The target is an acyl-CoA thioesterase from Xanthomonadales, or possibly one domain of it. The site is a patch of strands bordered by loops, and the binder is a helical minibinder of 92 residues. Every structure and binding verdict here comes from computation, with nothing measured at the bench.

Target sequence: MNDATPAHCYRMELSPRWGDLDAMNHVNNATYLRYLEEARIQWLNDQDTAWFDADNAPVLASATVNYRMPIEYPSRIAIELFALRIGTSSLTIGHRILDAGNGALHGDGHVVVVWIDRGSGKSSPLPEGIRRAAEKIARAE

Starting binder: GDDDDDEEDEEEIARVQAEFSAIIRPALLPDVDEEDFAMLMDELEDFLRDGGDEEIDRALIRIILKMYLPPEVVEAVADAVMEKIREFRRRQ

Folding the sequences together gives this model.
């Protein structure tokens, strides 16, 4: 992916907190989802466009995480997000969770986000600004 | 590719769209109006225009269909829709 063609991704770094750990000095598996959520929110907030309003909002429809190597404390991790699919109302965002220093892969996977019309409960089109933002982090080819 | 290839692709997509409609329309929830249905058809068309992982696509199709169909038919309709997508992709 990033190592084969142009690196079109959003990157955020963070350090695990002591409270994130299980008894084995590993970041709890559920916490990976919290880290990934933070990365998505930061990506959305960094855009010059609103990503929700009173009538339309994104909903996380599914999430897949493959746990490759435990994250230990202390450490610094990098989360890379890239668009795998940009649909009419949905966005599939791939992710990699890496050691920020040496690039070791801690996890990977994807999430699906769907924009919903709050009044009808049906899907609604991606906001145009978000479609453009996702295109900037789409995989080349 | 030339203009003829593009026209054949669009005609094939339209045929598969009609198949989607035949599968889905009889099962729609009562509150789905024509604008909602058109949006659903546009969303399903995305899977014909984009290559994708079958497992990821099937999961997304299920999520989308849950918004428009009674829960008891969602899986069967998703399977039927996915089969049409597979048939389309094999012809590509």
């Amino acid at each position: 992916m990033n190592d084969a063609t142009p690196a079109h991704c959003y990157r955020m770094e963070l350090s695990p907190r002591w409270g994130d750990l299980d008894a084995m000095n590993h970041v709890n598996n559920a916490t990976y989802l919290r880290y990934l959520e933070e990365a998505r929110i930061q990506w959305l907030n960094d855009q010059d466009t609103a990503w929700f309003d009173a009538d339309n909002a994104p909903v996380l429809a599914s999430a897949t995480v493959n746990y490759r190597m435990p994250i230990e404390y202390p450490s610094r991790i990098a989360i890379e997000l890239f668009a795998l699919r940009i649909g009419t109302s949905s966005l599939t965002i791939g992710h990699r969770i890496l050691d920020a220093g040496n690039g070791a892969l801690h996890g990977d996977g994807h999430v699906v986000v769907v924009w919903i019309d709050r009044g009808s409960g049906k899907s609604s089109p991606l906001p145009e600004g978000i479609r453009r933002a996702a295109e900037k982090i789409a995989r080349a080819e | 590719g030339d203009d003829d290839d593009d026209e054949e692709d669009e005609e094939e997509i339209a045929r598969v769209q009609a198949e989607f409609s035949a599968i889905i329309r009889p099962a729609l929830l009562p509150d789905v109006d024509e604008e909602d249905f058109a949006m659903l058809m546009d969303e399903l068309e995305d899977f014909l225009r984009d290559g994708g992982d079958e497992e990821i696509d099937r999961a997304l199709i299920r999520i989308i269909l849950k918004m428009y169909l009674p829960p008891e038919v969602v899986e069967a309709v998703a399977d039927a829709v996915m089969e049409k997508i597979r048939e389309f992709r094999r012809r590509q």

The target's strands present V59, A61, R85, S90, H110, V112, V114 and I116, mostly facing the binder's third helix. Its loops include G87 to S89 and S120 to P125, which the second helix approaches. Every change is made in the binder, and each variant is compared with the parent, the best design so far.

## Positions 39 and 50

Is it true that M39L with D50Y would leave predicted binding unaffected? Yes, essentially. In helix 2, M39 lies against the target's T88, S89, S124 and P125, while the shorter leucine reaches only P125. The loop residue D50 hardly meets the target, but tyrosine rests on its I86 and hydrogen-bonds to that backbone. These effects may cancel, or both may be small. The parent stays.

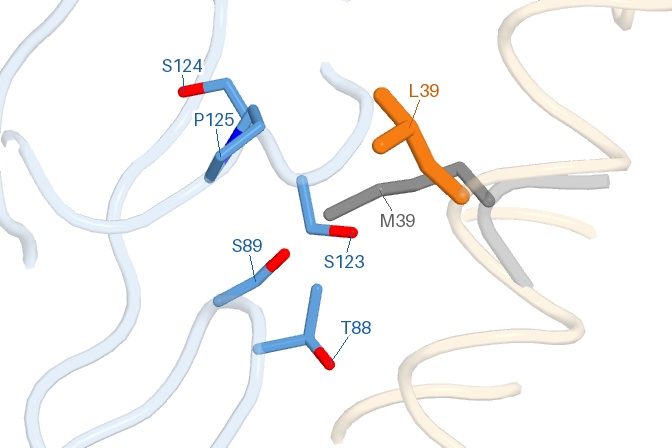
M39L near the target's T88, S89 and P125, with the old side chain gray, the new one orange and target residues blue. These views use one predicted model apiece and draw its polar contacts as dashes; the text counts only contacts that most of the models share.

## Positions 43, 47 and 60

How is predicted binding affected by E43G, F47L and L60V? It isn't, really, and the parent stays. Glycine gives up E43's hydrogen bonds to the target's S89 and S123, and leucine takes over F47's place against its R85. In helix 3, position 60 trades the target's S90 for V112. Better hydrophobic pairing might offset the lost bonds, though the changes cannot be separated.

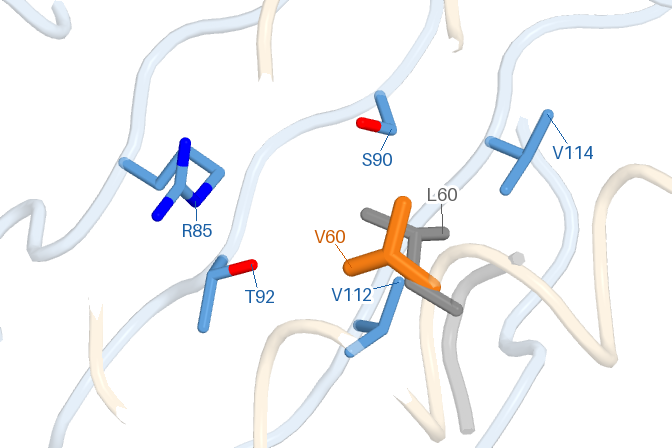
L60V among the target's S90, T92 and V112.

## Position 60

Does L60E enhance, reduce or preserve predicted affinity? It reduces it, and is dropped. Leucine sat against the target's S90, but the glutamate variant cannot be placed reliably. Since valine is tolerated in the previous variant, the likely problem is burying a charge beside the target's nonpolar strand residues.

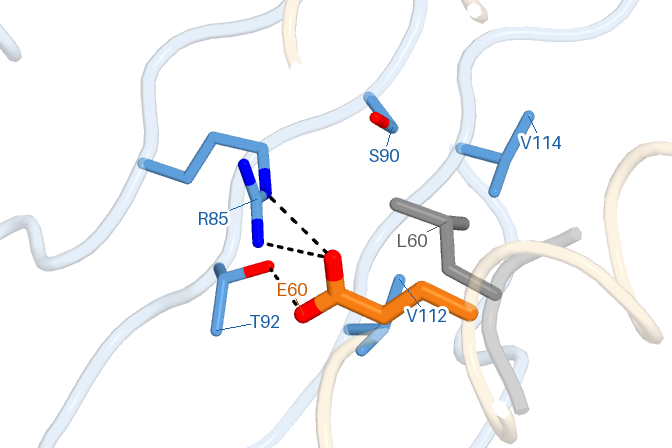
L60E with the target's S90, V112 and V114.

## Position 46

Gain, loss or no change in predicted binding from D46G? No change, so the parent stands. D46, in helix 2, touches the target's G87 and hydrogen-bonds to T88, and glycine loses all of this. Meanwhile the binder's E43 bonds to the T88 backbone and forms a salt bridge with the target's R85, which may compensate.

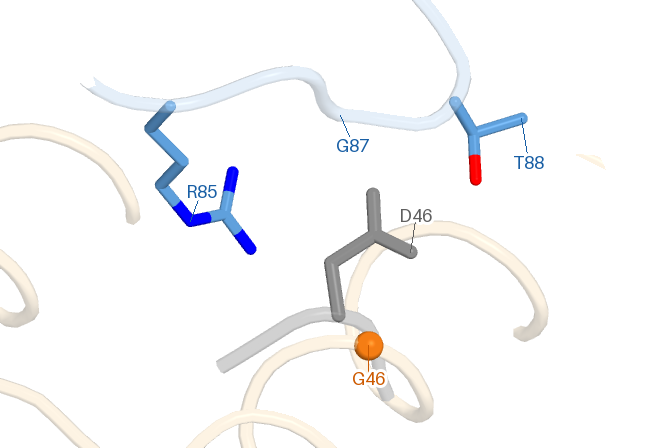
D46G beside the target's R85, G87 and T88.

## Position 36

Any predicted binding penalty from D36E? None, and no bonus either. The longer side chain turns a glancing approach from helix 2 to the target's K122 into a real contact, but without a salt bridge. That seems too little to matter, and the change is not kept.

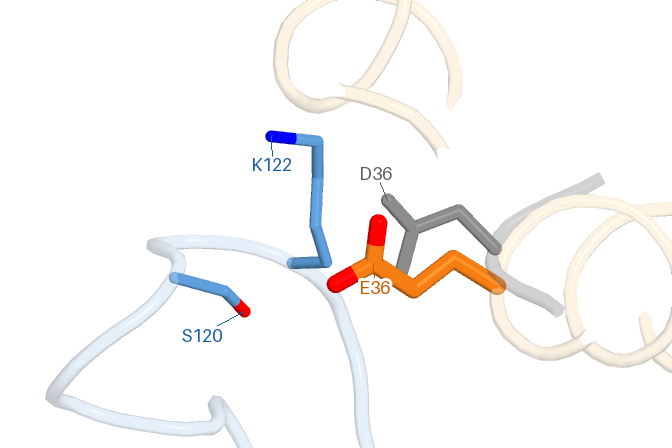
D36E near the target's S120 and K122.

## Position 31

Would D31M leave predicted binding as it is? No, it would drop, and the parent stays. D31 sits in a binder loop and forms a salt bridge with the target's K122. Methionine has no charge to offer, and the variant's position on the target becomes uncertain, suggesting that this ion pair helps anchor the binder.

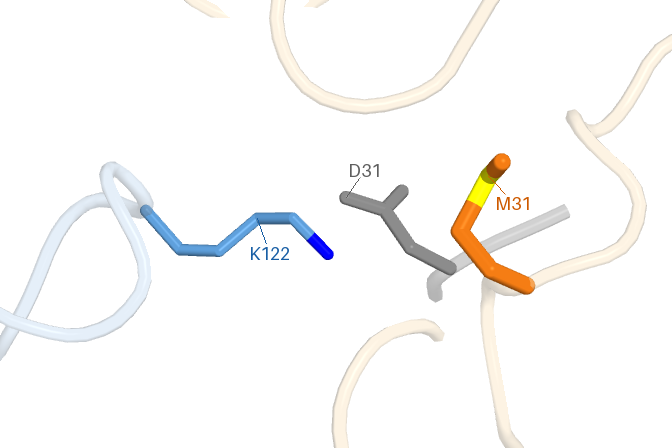
D31M and the target's K122.

## Positions 36, 43 and 47

How do D36A, E43R and F47E affect predicted binding? Very negatively, and all are discarded. No dependable complex emerges, so only the old contacts offer clues. Arginine reverses the charge that faced the target's S89 and S123, glutamate replaces a ring lying on its R85, and alanine removes an acid near its K122. Any of these could contribute.

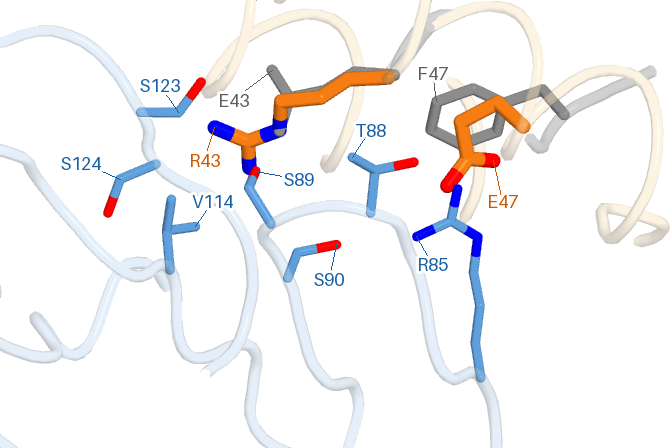
E43R and F47E, laid onto the parent's pose, near the target's R85, S89 and S123.

## Position 43

Is E43D predicted to be affinity-enhancing, affinity-reducing or neutral? Strongly enhancing, and this variant becomes the parent. E43 pressed against the target's T88 and S89 while hydrogen-bonding to S89 and S123. Aspartate sheds that packing, keeps the bonds and adds one to the S89 backbone. Being a carbon shorter, it probably fits its carboxylate between the loops with less crowding.

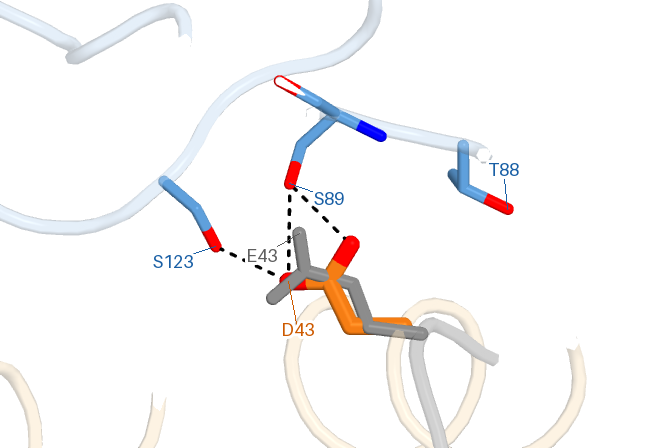
E43D with the target's T88, S89 and S123.

## Positions 29 and 63

Do L29T and I63F bring a predicted gain, a loss or no change? A gain, and both carry forward. In helix 3, I63 touched only the target's A61, whereas phenylalanine spreads across V59, A61 and V114. Loop position 29 has no lasting contact before or after. Fuller coverage of the hydrophobic strands is the likelier explanation, although neither change is tried alone.

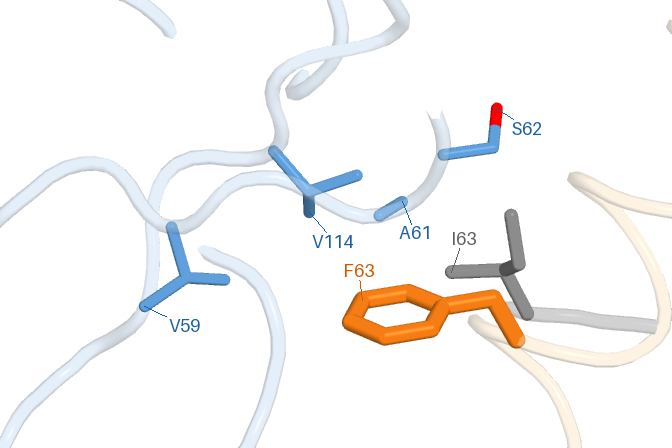
I63F with the target's V59, A61 and V114.

## Positions 31 and 39

Is there a predicted penalty from D31K with M39Y? Yes, a large one, so the parent stays. Lysine loses D31's salt bridge to the target's K122, and although the binder's D36 picks one up, its M67 loses a backbone hydrogen bond there. Tyrosine keeps M39's contacts and adds the target's S123 and a bond to S89. The D31M result makes position 31 a suspect, but the bulky ring may also hurt.

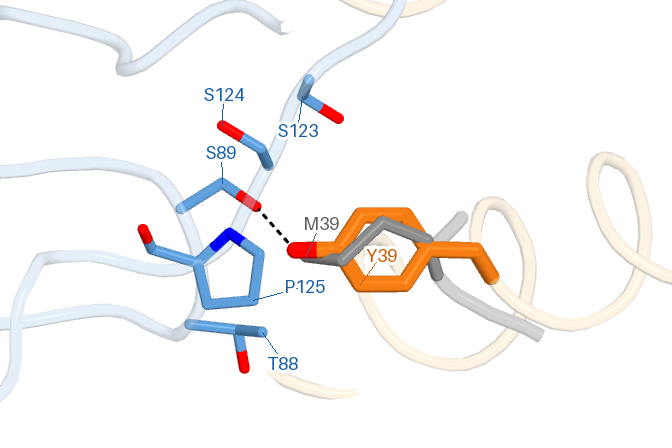
M39Y among the target's T88, S89, S123, S124 and P125.

## Positions 46 and 63

Is it true that D46E and F63Y would leave predicted binding unaffected? No, it would fall sharply, and neither is kept. Glutamate still hydrogen-bonds to the target's T88 but loses D46's backbone bond and packing. Tyrosine covers the same target residues as phenylalanine. Since glycine was tolerated at 46, lost contacts alone seem insufficient; the extra length there, or a hydroxyl on a greasy patch at 63, may be the cost.

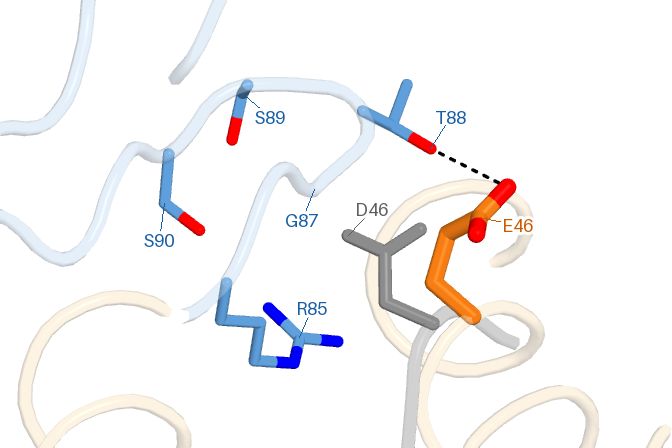
D46E beside the target's G87, T88 and S89.

## Positions 36, 42 and 56

How is predicted binding affected by D36Q, D42A and I56E? Positively, making this the new parent. Glutamine settles against the target's K122, which D36 only brushed. Alanine, in helix 2, keeps the backbone hydrogen bond to the target's T88 and now nestles against it. In helix 3, glutamate largely gives up I56's contact with the target's H110, while the binder's D50 gains a backbone bond to R85. Closer seating along the site's edge may explain the gain, but no single change can claim it.

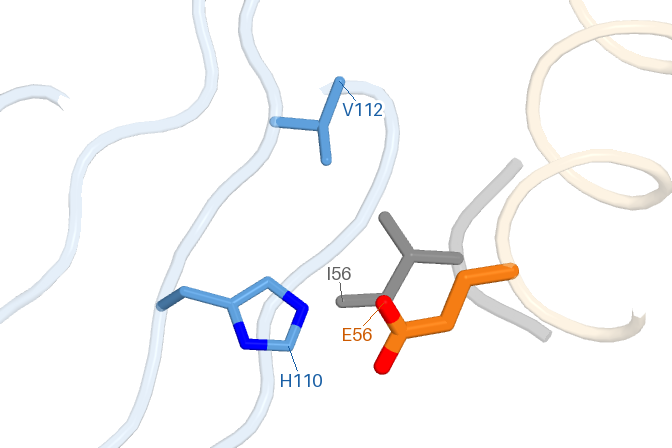
I56E near the target's H110 and V112.

## Positions 46 and 64

Would D46L with I64K raise, lower or preserve predicted affinity? Lower it greatly, and the parent stays. The variant has no trustworthy placement. Leucine cannot reproduce D46's hydrogen bonds to the target's T88 and adds bulk. Lysine puts a charge in helix 3 where I64, only grazing the target's S123, may be partly buried. Either could disturb the fit.

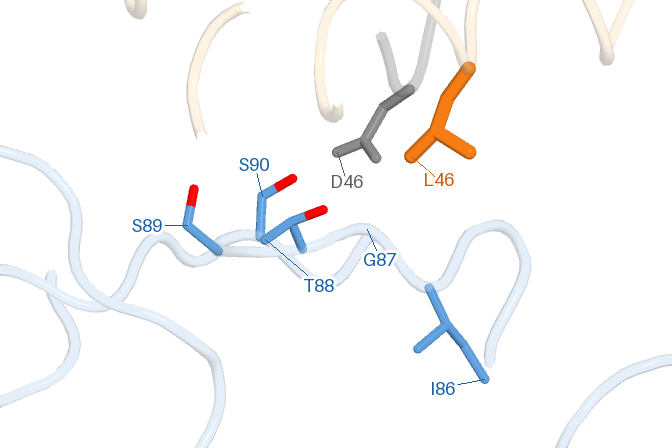
D46L with the target's G87, T88 and S89.

## Positions 64 and 80

Gain, loss or no change in modelled binding from I64F and A80Q? No change, and neither is adopted. Phenylalanine reaches the target's V114 and S123, going well beyond isoleucine's light touch. Position 80, in helix 4, stays clear of the target. The contacts do not explain why the added packing earns nothing.

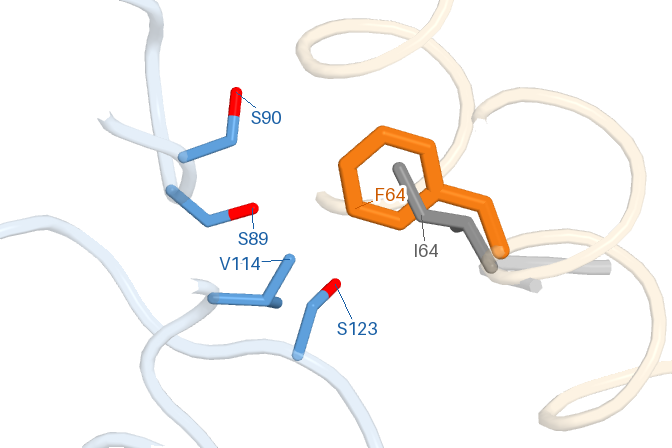
I64F near the target's V114 and S123.

## Positions 51 and 64

Any predicted penalty from G51P with I64F? None, but no bonus, so the parent remains. The ring again meets the target's V114 and S123, and now S89 too. Proline, in a binder loop, skims the target's R85, which glycine did not, and the binder's R89 no longer sits near that like charge. These seemingly helpful shifts yield no clear benefit.

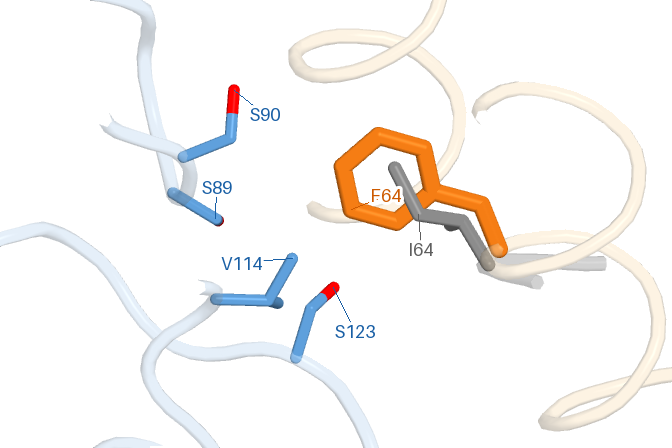
I64F with the target's S89, V114 and S123.

## Position 39

Would M39I leave predicted binding unaffected? Yes, essentially, and methionine stays. Like leucine earlier, isoleucine keeps the target's P125 while losing T88, S89 and S124. Methionine's longer reach therefore appears dispensable.

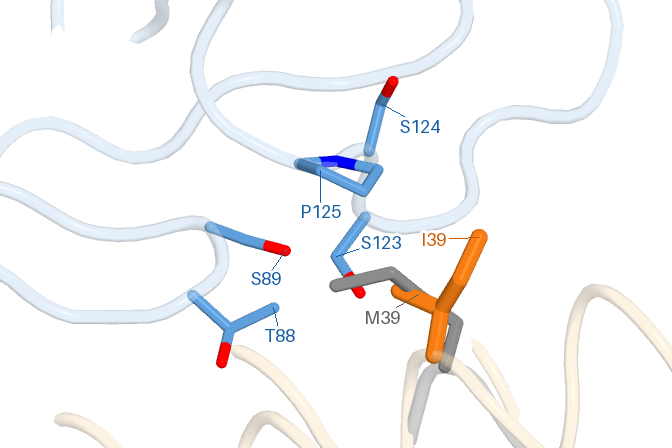
M39I near the target's T88, S89, S124 and P125.

## Position 50

How does D50Q affect predicted binding? Hardly at all, and the parent stands. D50 now forms a salt bridge with the target's R85. Glutamine replaces it with a hydrogen bond and packing, keeps the backbone bond, and also bonds to the target's I86 backbone. It looks like an even trade.

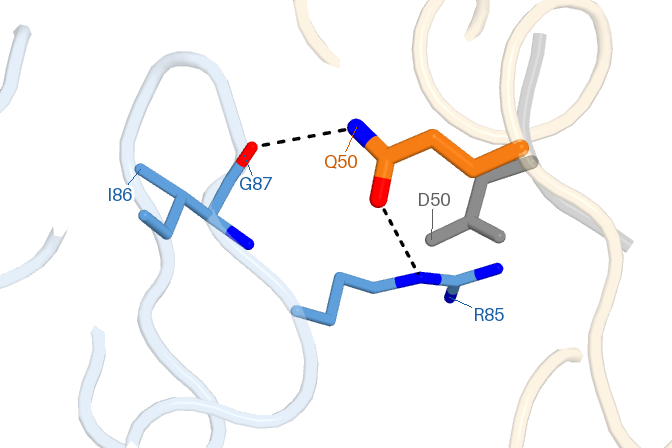
D50Q beside the target's R85 and I86.

## Positions 51 and 85

Are G51P and I85V predicted to enhance affinity, reduce it or be neutral? Neutral, and neither is kept. Proline again only skims the target's R85, and the binder's position 85, in helix 4, makes no sustained contact as either residue. Little changes at the interface.

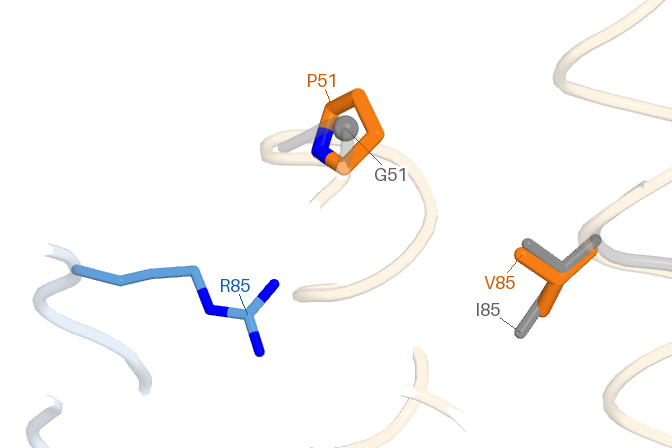
G51P and I85V with the target's R85.

## What the target wants

The best design carries L29T, D36Q, D42A, E43D, I56E and I63F. Its modelled interface is confident, and its predicted binding is far better than the starting binder's.

Final binder: GDDDDDEEDEEEIARVQAEFSAIIRPALTPDVDEEQFAMLMADLEDFLRDGGDEEEDRALIRFILKMYLPPEVVEAVADAVMEKIREFRRRQ

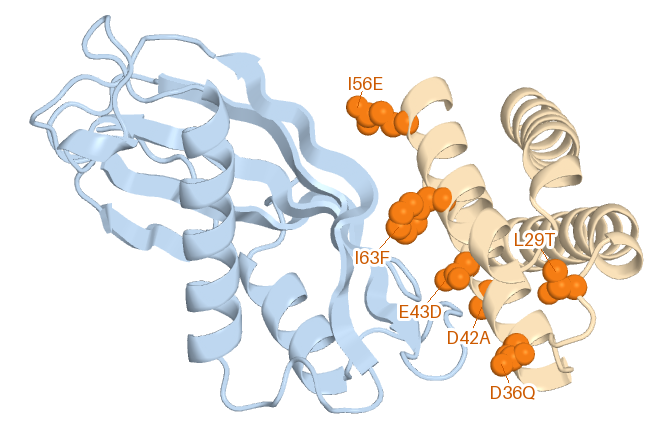
The final complex, with the target pale blue, the binder pale orange and side chains that differ from the start as orange spheres.

Against the target's loops, the predictions favor short acids: aspartate at binder position 43 for S89 and S123, the clearest single gain, and at 31 for K122. Aspartate at 46 suits T88, though glycine is tolerated. The binder's M67 and Y68 also hold the K122 and S123 loop, but were never varied.

Against the strands, the predictions favor hydrophobic side chains, with phenylalanine at 63 over the target's V59, A61 and V114, and leucine or valine at 60 near V112. The binder's D50 and D57 pair with the target's R85, although glutamine serves equally at 50. Position 39 accepts methionine, leucine or isoleucine, and extra bulk at 64 brings no evident gain.

The predictions argue against glutamate at 60 and against giving up the acid at 31. With less certainty, because these changes came in groups, they also discourage arginine at 43, glutamate at 47, larger side chains at 46, tyrosine at 39 or 63, and lysine at 64.